# A nanobody interface on a Rhodobacterales DUF4326 protein

The starting design is a nanobody that rests all three CDRs against a loop-rich face of a DUF4326 domain-containing protein from Rhodobacterales.

Target: MSPKRIQMTRQKPWRHEHPDAVIVARPSKWGNPFKIGAARCSRRGGTYLEERVKDAETAVRFFRDMLSYQKRPYPSQEEIAAELRGRDLACWCPLDQPCHADVLLELANRDA

Starting nanobody: EVQLVESGGGLVQAGGSLRLSCVASGITSDLFFMAWYRQPPGNERDWVATILGDSTDYADSVKGRFTVSRDNAKNTLYLQMNSLEPEDTATYYCWDFPRDIWGQGTLVTVSS

Numbering runs sequentially along each chain, not by an antibody scheme. In CDR1, Asp30 forms a salt bridge with target Arg26, while Phe32 and Phe33 cover the surface around target Pro33. CDR2 lies along target Pro27, Lys29 and Pro73 to Pro75. In CDR3, Phe97 and Pro98 meet a hydrophobic patch that includes target Phe34, Met66 and Tyr69.

All structures and outcomes here reflect a model's predictions, not laboratory measurements. Each candidate is built on, and compared with, the best design so far, called the parent sequence.

## The central patch and CDR3

The first candidate, Phe32→Tyr/Leu52→Val, is a large predicted loss. In the parent, Phe32 lies against target Arg26, Pro27, Gly31 and Pro33, and Leu52 against target Lys29, Tyr74 and Pro75. The altered nanobody cannot be placed reliably. The added hydroxyl may fit poorly or the shorter valine may leave a gap, but the effects cannot be separated.

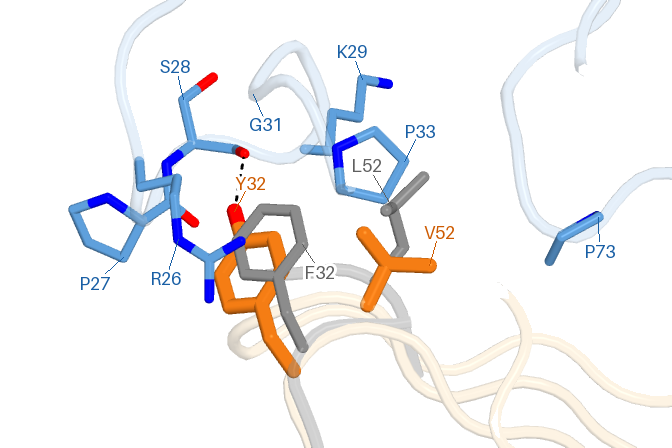
Phe32→Tyr/Leu52→Val, with old side chains in gray, new ones in orange, and target residues including Arg26, Lys29 and Pro33 in blue. These views use one predicted model apiece and draw its polar contacts as dashes; the text counts only contacts that most of the models share.

Arg99→Tyr in CDR3 is predicted to be harmful. Arginine only grazes target Arg40 and Ser42, whereas tyrosine settles against target Ala39 and Cys41. Binder Asp30 gains a salt bridge to target Lys35, but binder Phe97 trades target Pro73 for Phe34. That rearrangement may cost more than the new contacts return.

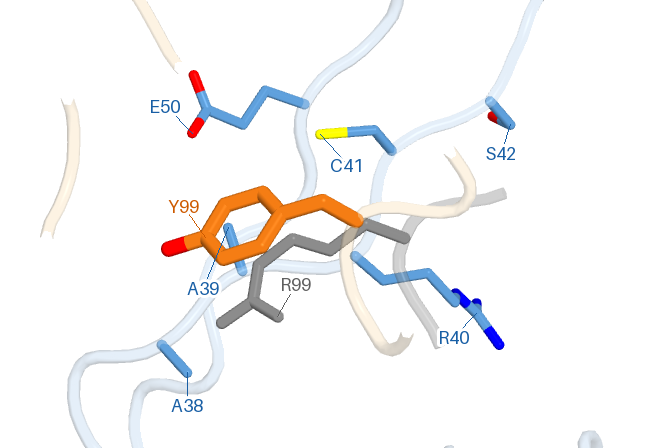
Arg99→Tyr beside target Ala39, Arg40, Cys41 and Ser42.

The calculation favors Asp100→Asn, which joins the parent sequence. Aspartate makes only faint contact with target Ser42 and Arg43. Asparagine hydrogen-bonds to the backbone of target Cys41, and the backbones of binder Phe97 and Pro98 gain hydrogen bonds to target Arg40. An amide can donate a hydrogen bond where a carboxylate cannot, which may help the loop settle.

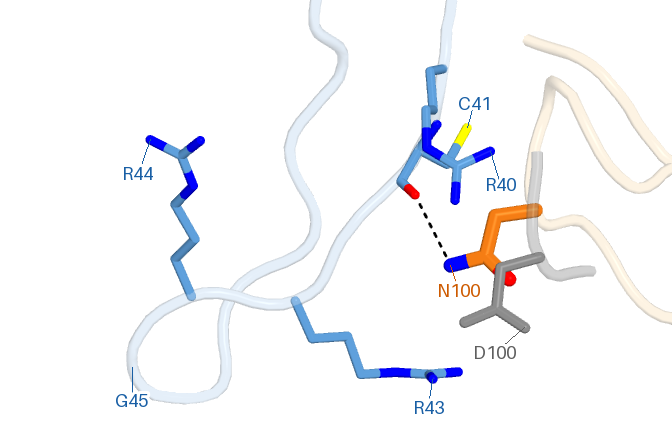
Asp100→Asn near target Arg40, Cys41 and Arg43.

## CDR2 and CDR1 beside target Lys29 and Arg26

Leu52→Phe is strongly disfavored. The ring keeps leucine's contacts with target Lys29 and Pro75 but loses Tyr74. Binder Phe32 also leaves target Gly31 and Pro33, and binder Phe33 moves from target Pro73 toward Arg26 and Gly31. The extra bulk seems to displace the central aromatics, and a new hydrogen bond from binder Tyr37 to the target Lys71 backbone does not compensate.

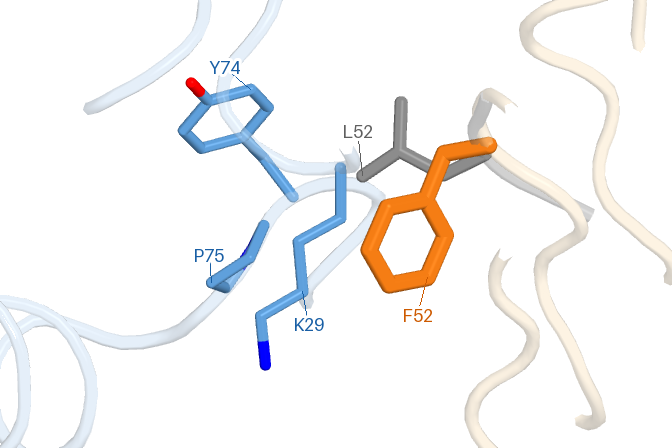
Leu52→Phe among target Lys29, Tyr74 and Pro75.

Asp30→Gly brings a predicted loss. The salt bridge to target Arg26 disappears, and glycine makes no lasting contact in its place. Either the missing charge or a more flexible CDR1 could be responsible.

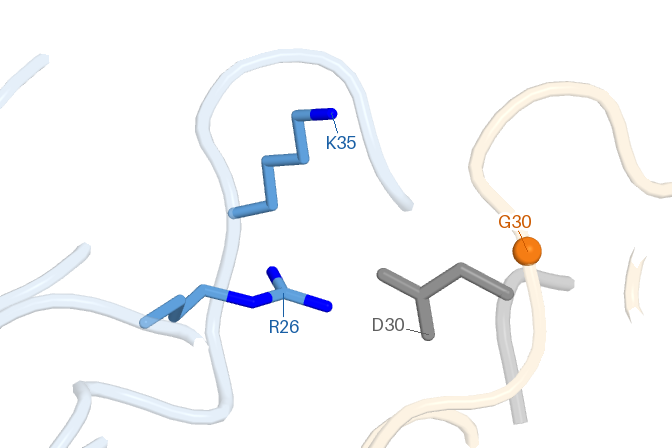
Asp30→Gly with target Arg26 and Lys35.

At the same position, Asp30→Ile is predicted to be harmful. Isoleucine merely brushes target Arg26 and cannot pair with its charge. Since a tiny residue and a bulky one both fall short, the lost salt bridge is the simplest shared explanation.

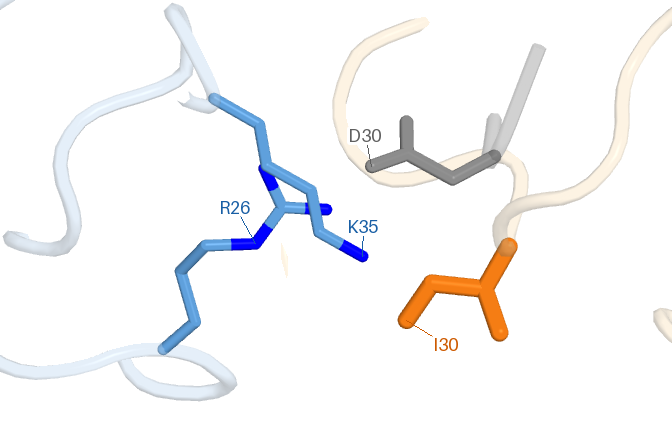
Asp30→Ile with target Arg26 and Lys35.

## CDR3 and the CDR2 turn

Phe97→Ile is a predicted gain and is carried forward. In the parent, phenylalanine touches target Arg72 and Pro73, and its backbone bonds to target Arg40. Isoleucine keeps only the Pro73 contact. The hydrogen bonds from binder Pro98 and Asn100 also go, while binder Glu1 meets target Tyr48. These contacts do not explain the gain.

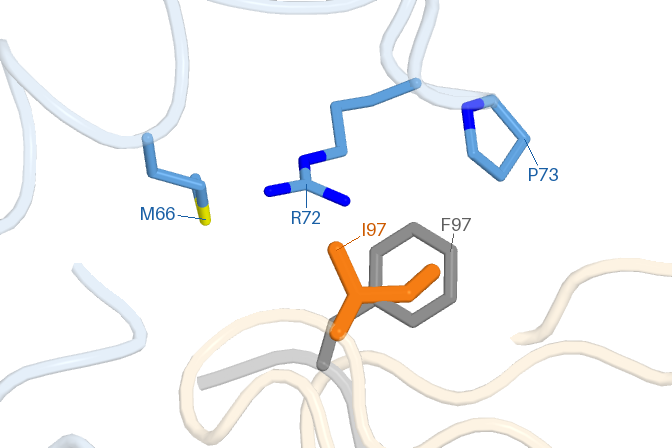
Phe97→Ile beside target Met66, Arg72 and Pro73.

Next door, Pro98→Ile is disfavored. Both residues rest on target Pro33 and Phe34, and binder Asp30 even adds a salt bridge to target Lys35. The cause may therefore lie in loop shape, since proline restricts the backbone in a way isoleucine cannot.

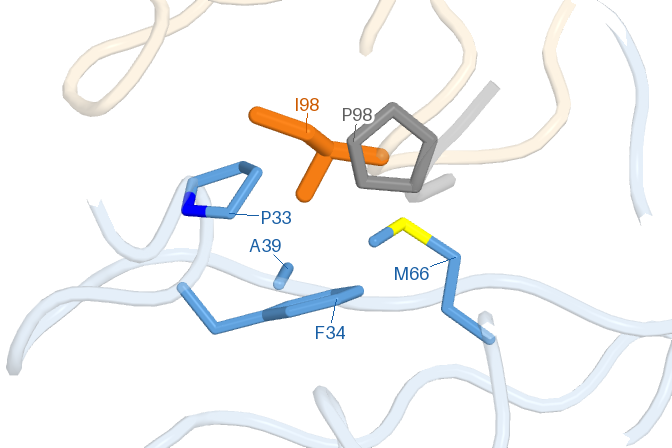
Pro98→Ile near target Pro33, Phe34 and Met66.

Asp54→Ser in CDR2 is predicted to be harmless but no improvement, so the parent stands. The main-chain hydrogen bond with target Pro27 survives, and serine replaces aspartate's packing there with a further hydrogen bond to that residue's backbone. The exchange appears about even.

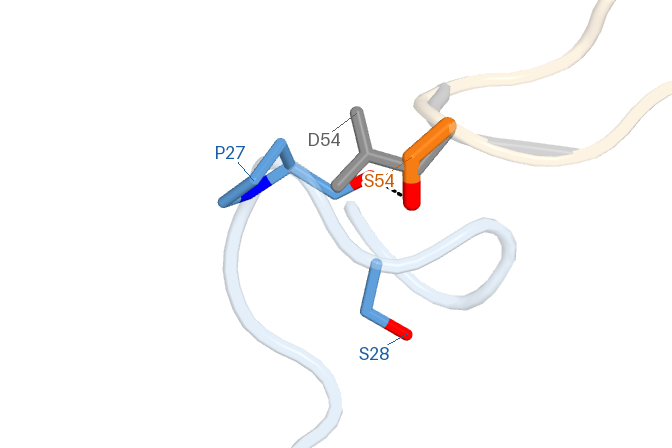
Asp54→Ser next to target Pro27 and Ser28.

Asn100→Gln leaves the prediction essentially unchanged and is not kept. In the current parent, asparagine only skims target Cys41 and Arg72. The longer glutamine reaches target Tyr69, and binder Asp30 pairs with target Lys35, without net benefit. Either amide seems acceptable here.

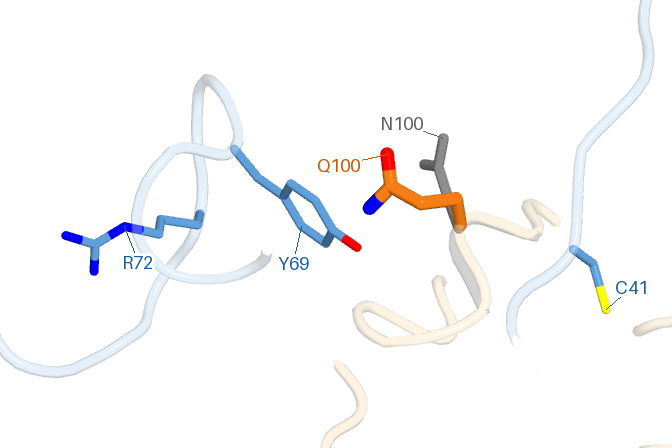
Asn100→Gln with target Cys41, Tyr69 and Arg72.

The calculation is indifferent to Asp54→Ile, and the parent keeps aspartate. Isoleucine preserves both the packing and the main-chain bond with target Pro27. In the binder framework, Ala35 gains contact with target Pro73, and Tyr37 and Glu44 with target Lys71, while Glu1 leaves target Tyr48. Position 54 probably tolerates such different side chains because it works mainly through its backbone.

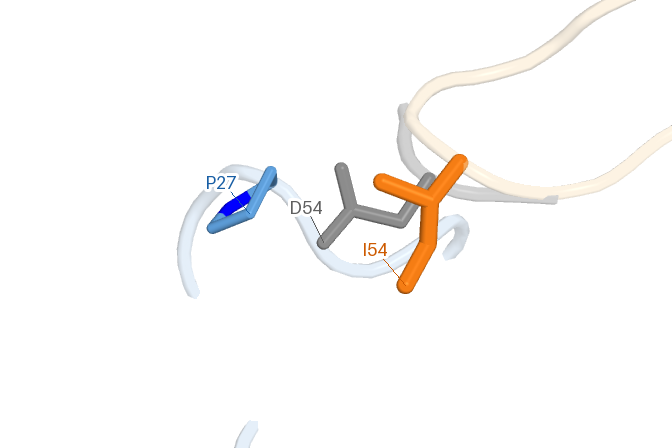
Asp54→Ile beside target Pro27.

## The strand around target Cys41 and the CDR1 aromatics

Thr28→Phe/Arg99→Asn is predicted to be helpful, and both changes enter the parent sequence. Threonine has no stable partner, whereas phenylalanine reaches target Ala39. Asparagine, like the arginine in this parent, bonds to the backbone of target Cys41, and it also nestles against that residue. Binder Val2 replaces Glu1 on target Tyr48, binder Tyr37 and Ile97 gain target Lys71 and Met66 respectively, and binder Phe33 loses target Pro33. Better coverage of the strand is a plausible reason, though neither change can be credited alone.

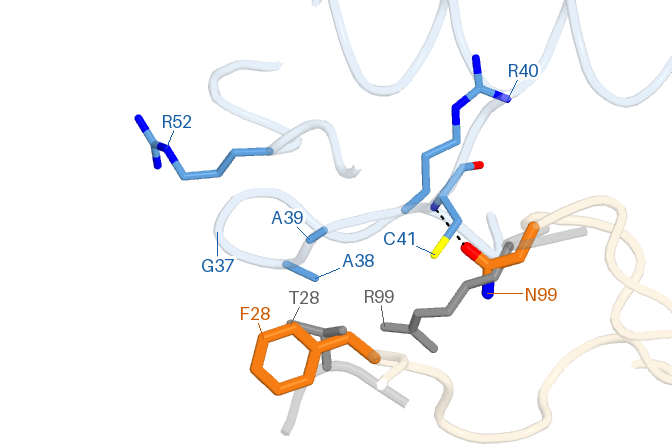
Thr28→Phe/Arg99→Asn along target Ala39, Arg40 and Cys41.

Ile27→Leu/Phe33→Met gives a large predicted loss. Leucine gives up isoleucine's contact with target Cys41. Methionine retains target Met66 and Tyr74 but touches Pro33 instead of Pro73. Binder Ile97 also loses target Tyr69, and binder Glu1 replaces Val2 on target Tyr48. Both changes preserve hydrophobicity, so shape probably matters at one or both sites.

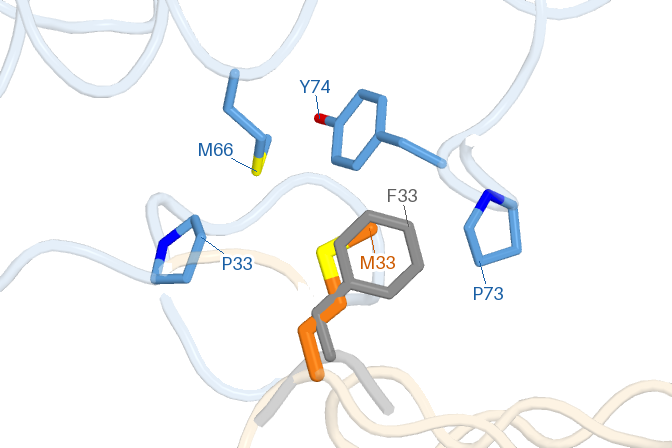
Phe33→Met among target Pro33, Met66, Pro73 and Tyr74.

The calculation strongly disfavors Phe32→Ala/Leu52→Ile. No dependable arrangement of the complex emerges, so new contacts cannot be read. Alanine removes the ring that sits between target Arg26 and Pro33, and isoleucine moves the branch point of the side chain facing target Lys29 and Tyr74. Either could spoil the fit.

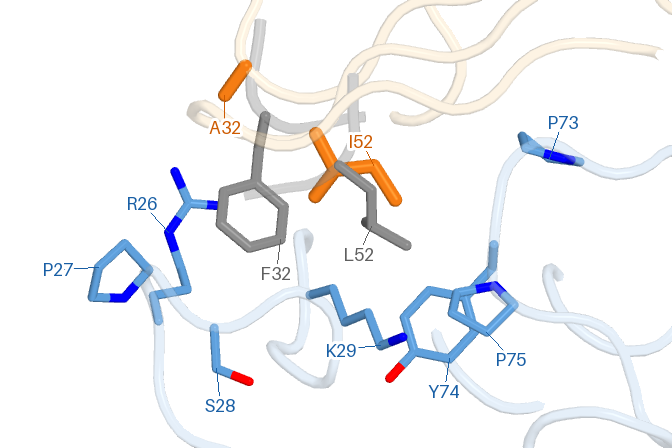
Phe32→Ala/Leu52→Ile with target Arg26, Pro27, Lys29 and Tyr74.

Phe32→Gln is predicted to be very harmful. Of the ring's contacts with target Arg26, Pro27, Gly31 and Pro33, only a light touch on Pro27 remains. The nanobody shifts: its Phe33 leaves target Met66 for Gly31 and Pro33, and its Val2 loses target Cys41 and Tyr48. This isolated change suggests that the flat, nonpolar ring helps set the whole orientation.

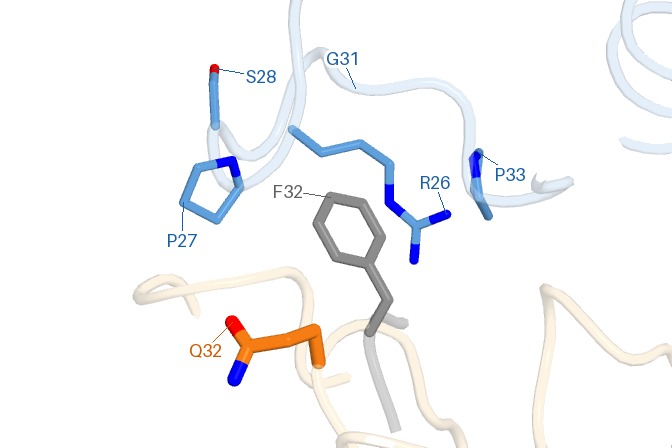
Phe32→Gln near target Arg26, Pro27, Gly31 and Pro33.

## The tips of CDR2 and CDR3

Ser55→Glu comes out as a predicted loss. Both side chains lie against target Lys29, and no salt bridge appears despite the opposite charges. The contacts give no clear cause, although confining a larger, unpaired carboxylate may be costly.

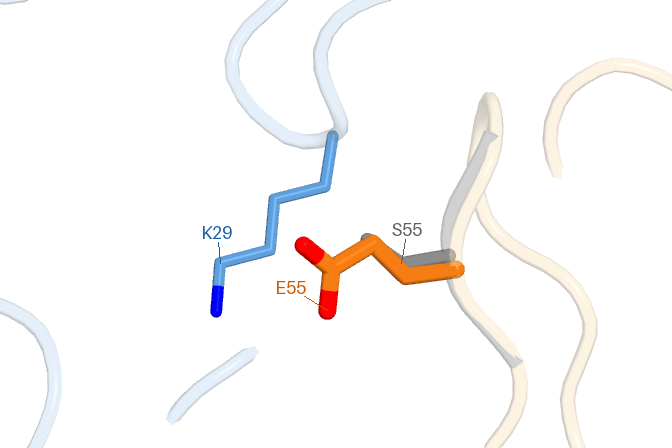
Ser55→Glu beside target Lys29.

Gly53→Ala is disfavored by the calculation. Glycine sits just at the edge of target Pro27 and Ser28, whereas alanine meets target Lys29. Binder Asp54 loses its main-chain bond and packing with target Pro27, and binder Trp47 comes off target Pro73. Even a methyl group appears enough to disturb this turn.

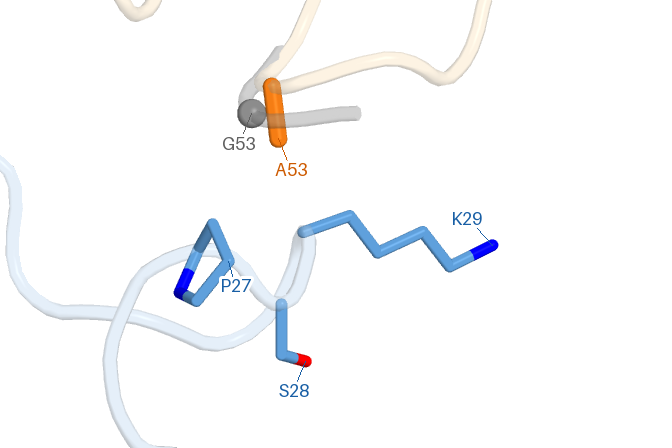
Gly53→Ala with target Pro27, Ser28 and Lys29.

For Pro98→Val, the predicted loss is large. Valine still touches target Pro33 and Phe34, but it lacks the target Met66 contact and the backbone hydrogen bond to target Tyr69 that proline has in this parent. New contacts from binder Glu1 to target Tyr48 and from binder Phe33 to target Pro33 do not make up for it. As with isoleucine, hydrophobic bulk seems unable to replace proline's geometry.

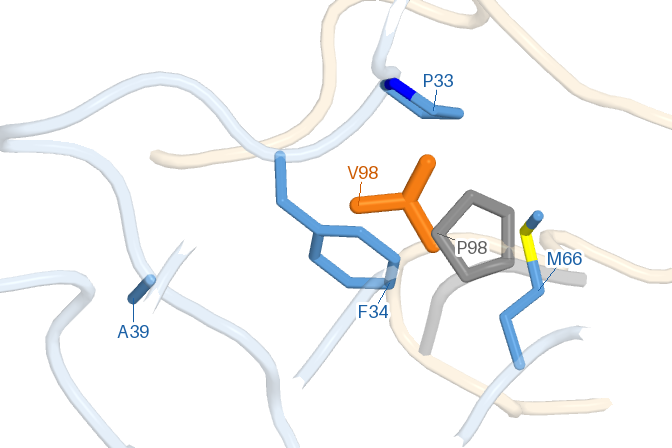
Pro98→Val near target Pro33, Phe34 and Met66.

## The interface as a whole

The best design carries Thr28→Phe/Phe97→Ile/Arg99→Asn/Asp100→Asn, a large predicted gain over the start.

Final nanobody: EVQLVESGGGLVQAGGSLRLSCVASGIFSDLFFMAWYRQPPGNERDWVATILGDSTDYADSVKGRFTVSRDNAKNTLYLQMNSLEPEDTATYYCWDIPNNIWGQGTLVTVSS

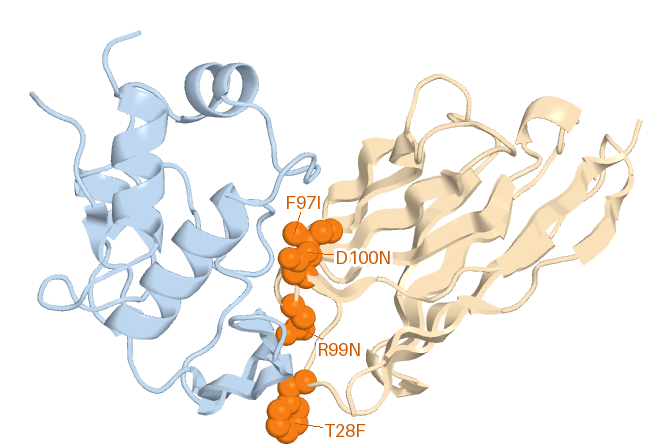
The final complex, with the target in pale blue, the binder in pale orange, and side chains that differ from the start as orange spheres.

The predictions favor a closely fitted hydrophobic center: binder Phe32 against target Arg26, Pro27, Gly31 and Pro33, binder Leu52 against target Lys29, Tyr74 and Pro75, and binder Pro98 on target Pro33, Phe34 and Met66. Binder Ile27 and Phe33 also look worth keeping, although they are only changed together.

Around that center, the calculation prefers an acidic residue at binder position 30 for target Arg26, glycine at 53, serine over glutamate at 55, and isoleucine over phenylalanine at 97. Toward the target's Ala39 to Cys41 strand, it favors binder Phe28 together with Asn99, plus a neutral amide at 100. Binder position 54 accepts varied side chains that preserve its backbone bond to target Pro27.

The predictions argue against removing the ring at binder position 32, enlarging 52 or 53, replacing the proline at 98, or putting tyrosine at 99. Added contacts at the rim appear to count for little when the center of the interface is disturbed.